Substitutions in a minibinder against a Trebonia DUF2236 protein

The target is a DUF2236 domain-containing protein from Trebonia.

Target sequence: MTAGVFPGTGLFQRAAAAFADCIPVDPADDGLFGPGSVTWRVHADLSAPVSGLRSLLLQALHPLAMAGVDQHSHWREDPAARFASTSAYVLTTTYGDKAAARAAAARVRQIHEHVRGTDPVTGKHYEASDPALLIWVHAALVDSALAAADRYGTGLSDADKDRYVAEMTAVAEIIGVPAASFADGGAPANVAELDAYFAAVRPDLATSRSTEDTATYLLGMPDVEPELAEVWQVLAAAAVTSLPDWARAMYQFGEGGPAPDSVPPGRDEVRQVLGILDAVYLGEPGVLEARQRLTLRIRRAEQARAEETSAGQAPAEQTR

Starting binder sequence: MTVIEKAREVAKKEAKEWLEILNSLDDSEESKKKKEQAEFFLNVFALQVYGKPPESFENILNL

All structures and effects described here come from calculation, not from experiment.

The first variant carries Q37R in binder helix 2, where the glutamine rests against target L288 and hydrogen-bonds to E289. Predicted binding is reduced, and the starting design remains the reference, the best design so far. The arginine forms a salt bridge with target E289 and also reaches Q292, apparent gains that do not explain the loss.

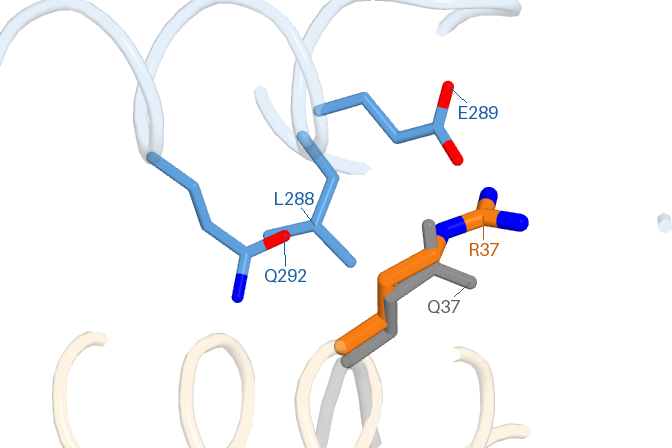
Binder Q37R beside target L288, E289 and Q292, with the old side chain gray, the new one orange and target residues blue. Here and below, any dashes link polar atoms that lie close in one sampled model; the description keeps to bonds found in a majority of the models.

Q37E is next paired with Q48M, which replaces a helix 2 glutamine that touches target L46 and G275 and hydrogen-bonds to D278. The calculation strongly disfavors the pair, and no reliable pose emerges. Possible causes are repulsion from target E289 and the inability of methionine to donate a side-chain hydrogen bond to D278.

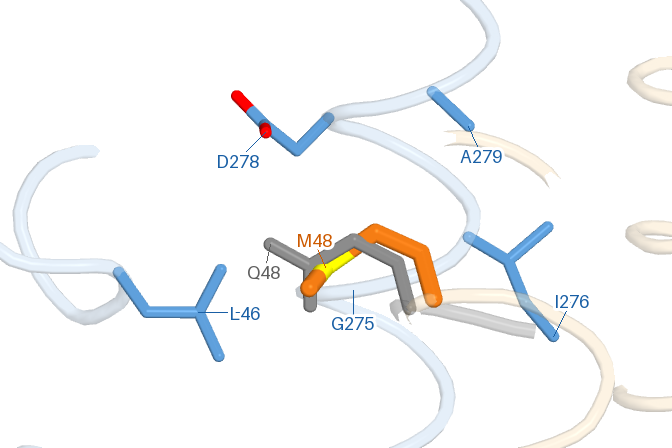
Binder Q48M with target L46, G275, I276, D278 and A279.

Another variant combines A11Q and F41I. Binder A11, in helix 1, grazes target I276, A279 and V280, while F41, in helix 2, lies against target L282 and L288. Predicted binding is greatly reduced, and the binder cannot be placed with confidence. Glutamine may crowd a tight space, or isoleucine may fail to cover the leucines as the ring does.

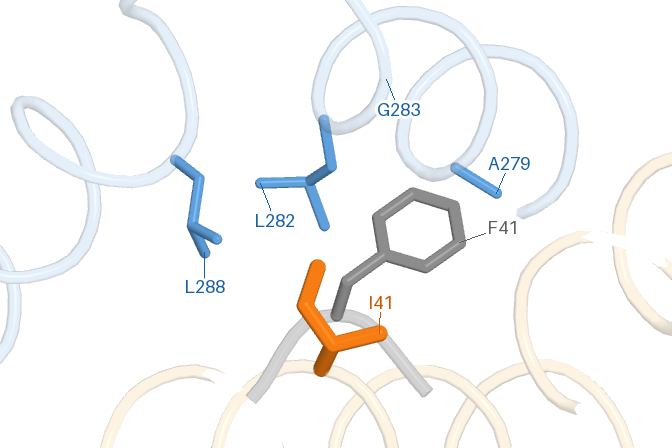
Binder F41I with target A279, L282, G283 and L288.

Q37E returns alongside R8E, which replaces a helix 1 arginine lying on target I276. Predicted binding is essentially unchanged, so the reference stays. Binder E8 still meets I276, and E37 keeps contact with target L288 despite the like charge of E289 nearby. This tolerance points to Q48M as the likelier cause of the earlier loss.

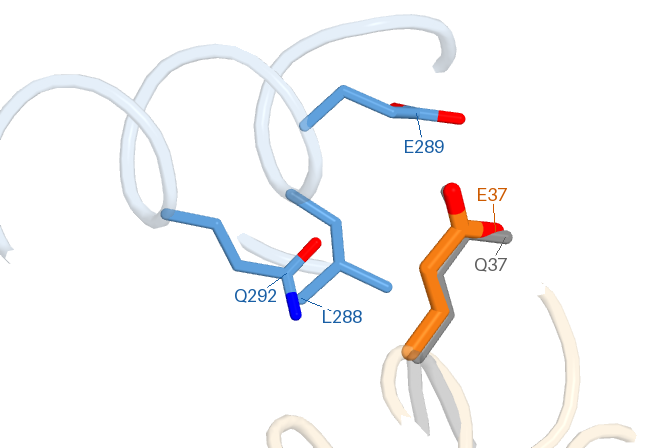
Binder Q37E with target L288, E289 and Q292.

A7Y, R8W and V44W introduce aromatic rings where binder A7 and R8 touch target I276 and V44 touches target L282. This variant is heavily disfavored by the calculation and has no dependable pose. The combined bulk may keep the helices from seating, although no single ring can be blamed.

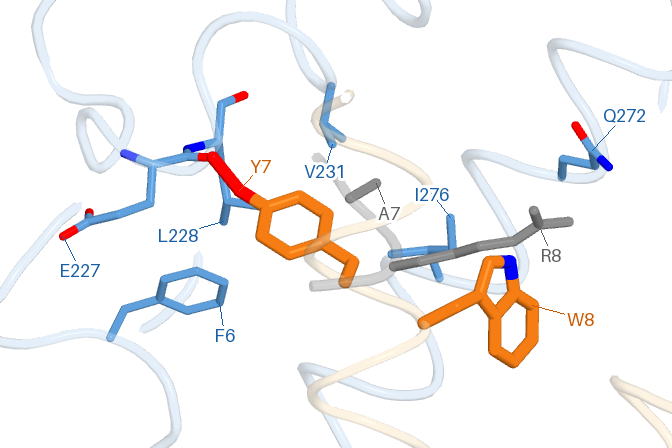
Binder A7Y and R8W with target F6, E227, L228, V231, Q272 and I276.

The next variant carries K6R, A7F and Q48N. In the reference, binder K6 forms a salt bridge with target E230, A7 touches I276, and Q48 hydrogen-bonds to D278. Predicted binding is improved, and all three substitutions enter the reference. Binder R6 preserves the salt bridge, while F7 spreads across target L228, V231, I276, L277 and V280. The shorter N48 gives up target L46, keeps the bond to D278 and adds one to the backbone of G275. Fuller coverage of a hydrophobic patch and better placed hydrogen bonds could both contribute.

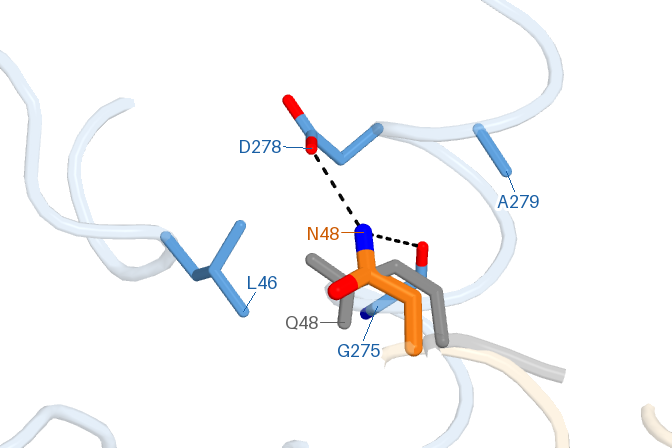
Binder Q48N with target L46, G275, D278 and A279.

R6K alone restores lysine where the arginine pairs with target E230. Predicted binding is about the same, and R6 is retained. Lysine makes the same salt bridge, so either cation appears to serve, and the preceding gain probably comes from A7F, Q48N or both.

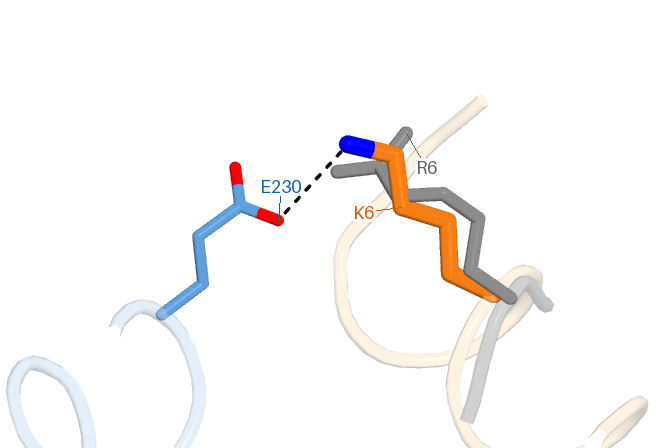
Binder R6K with target E230.

F41Y adds a hydroxyl to the ring that lies against target L282 and L288. The calculation favors this substitution, which is carried forward. Tyrosine keeps both leucine contacts, touches target A279 and hydrogen-bonds to its backbone. The benefit likely comes from adding a polar anchor without sacrificing nonpolar contact.

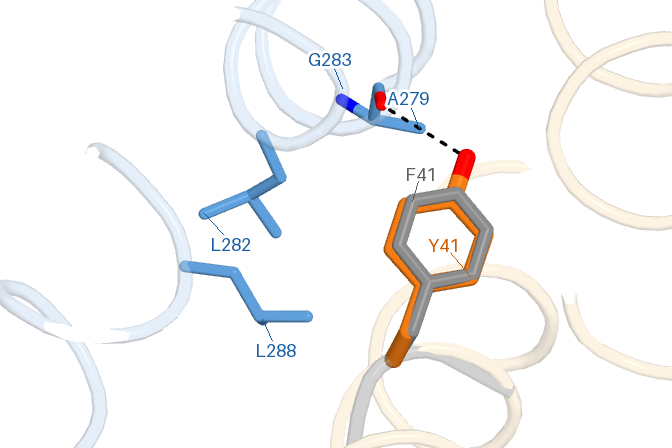
Binder F41Y with target A279, L282, G283 and L288.

V3K and R8K alter helix 1, where the valine touches target E230 and the arginine now only brushes Q272 and I276. Predicted binding improves, making this variant the reference. Binder K3 lies along target E230 and V231, and K8 settles against I276. Lysine offers a flexible hydrocarbon stem, and extra positive charge may suit this acidic region, though no new salt bridge appears and neither substitution is tested alone.

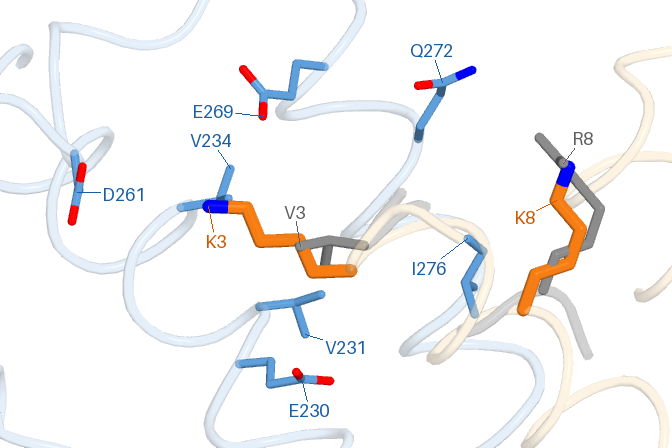
Binder V3K and R8K with target E230, V231, V234, D261, E269, Q272 and I276.

F7I, E14N and N48H are then made together. Binder F7 covers the hydrophobic patch, E14 touches target G283, and N48 bonds to target G275 and D278. The result is reduced predicted binding. Isoleucine loses target E227, L228, L277 and V280, and histidine keeps the hydrogen bond to D278 but not that to G275. Binder I4 and Q37 also lose contacts. These losses may outweigh the new bonds from N14 to the target backbone at A279 and V280.

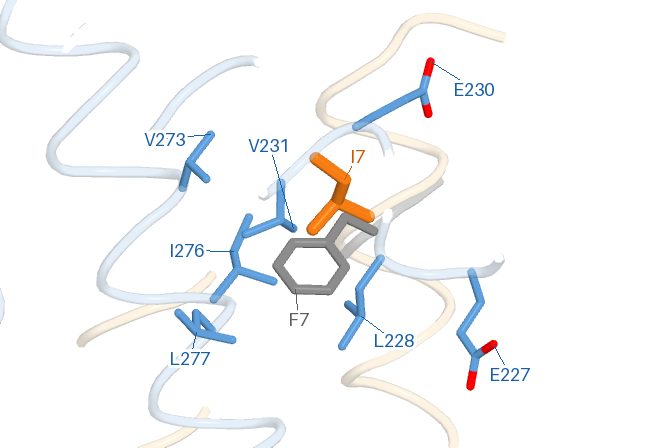
Binder F7I with target E227, L228, E230, V231, V273, I276 and L277.

W18L replaces a helix 1 tryptophan that contacts target M1 and L288. Predicted binding is sharply reduced. Leucine finds no lasting contact with the target, and binder I4 and F7 lose contacts farther along the helix. The broad indole probably spans a gap that leucine cannot, helping to hold the whole helix in position.

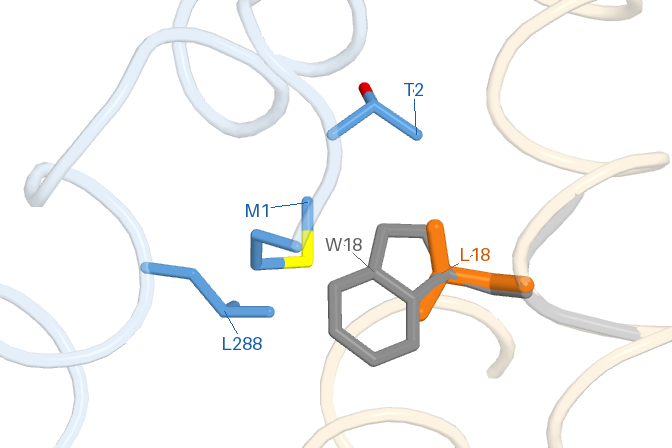
Binder W18L with target M1, T2 and L288.

V10A, A11K and E36N make up another variant. Binder V10 rests on target E227 and V280, A11 sits close to I276, A279 and V280, and E36 skims Q292. The calculation strongly disfavors the combination and leaves its pose uncertain. Both variants that enlarge A11 fare badly, suggesting limited room there, but each carries other substitutions, and trimming V10 could also be costly.

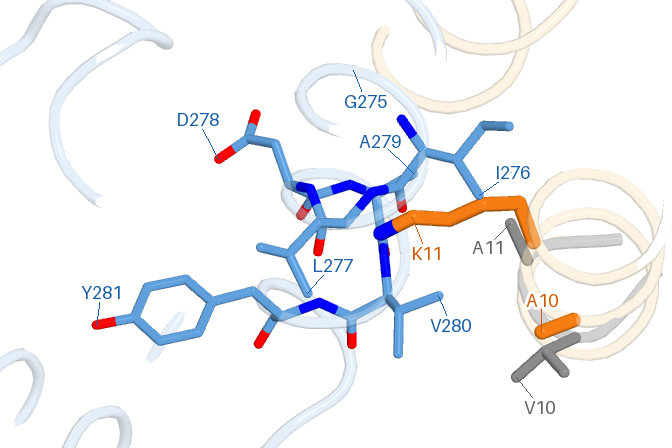
Binder A11K and V10A laid onto the reference pose, with target residues G275 through Y281.

R6V and E14Q replace the arginine paired with target E230 and the glutamate beside target G283. Predicted binding is reduced. Binder Q14 gains target V5 and a hydrogen bond to the V280 backbone, but V6 makes no stable contact, and F7 and V10 lose target E227. The missing salt bridge is a plausible cause, although an amide at position 14 may carry its own cost.

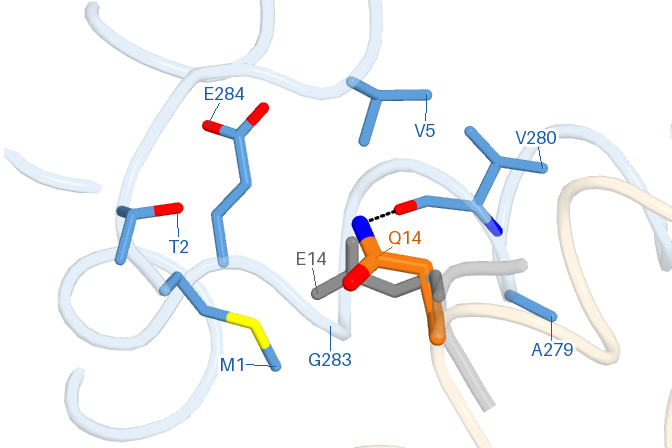
Binder E14Q with target M1, T2, V5, A279, V280, G283 and E284.

F7I is also combined with E17P, changing the ring on the hydrophobic patch and a glutamate that scarcely reaches target T2. Predicted binding is effectively unchanged, and the reference stands. Binder I7 touches target V231, V273 and I276, P17 has no persistent contact, and K3 gains a salt bridge with target E269. Such adjustments may compensate for the smaller side chain, so F7I alone need not explain the loss seen with E14N and N48H.

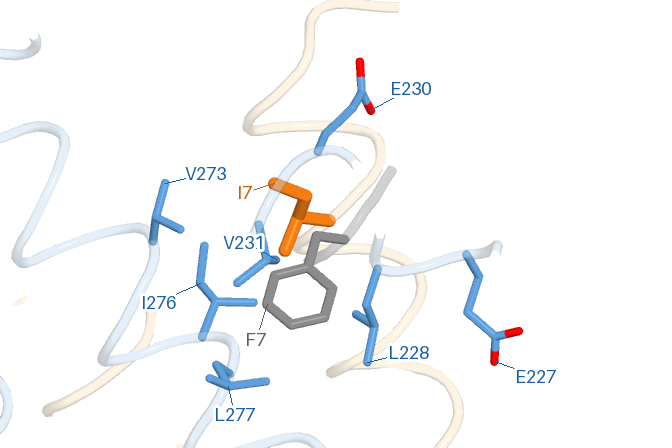
Binder F7I among target E227, L228, E230, V231, V273, I276 and L277.

The best design overall carries V3K, K6R, A7F, R8K, F41Y and Q48N. Its predicted binding is greatly improved over the start, and its interface is modelled with confidence.

Final binder sequence: MTKIERFKEVAKKEAKEWLEILNSLDDSEESKKKKEQAEFYLNVFALNVYGKPPESFENILNL

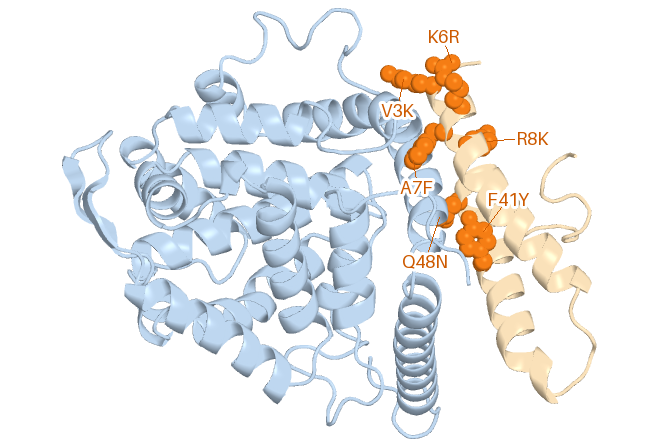
The final complex, with the target pale blue, the binder pale orange and side chains that differ from the start as orange spheres.

Against this target, the predictions favor nonpolar contact bordered by positive charge and hydrogen bonds. On binder helix 1, they favor tryptophan at 18 against target M1 and L288, and a hydrophobic residue at 7 against V231 and I276, where phenylalanine reaches widely and isoleucine can be tolerated. Arginine or lysine at 6 pairs with target E230, and lysines at 3 and 8 help as a pair. On helix 2, the preferred Y41 and N48 bond to the target backbone at A279 and G275, with N48 also engaging D278, while binder Q37, F40 and V44 cover the surface around target L282 and L288.

The calculations argue most directly against leucine at binder position 18 and arginine at 37. On the weaker evidence of combined substitutions, they also discourage long side chains at 11, methionine at 48, removal of the cation at 6, and large aromatics at 7, 8 and 44 together.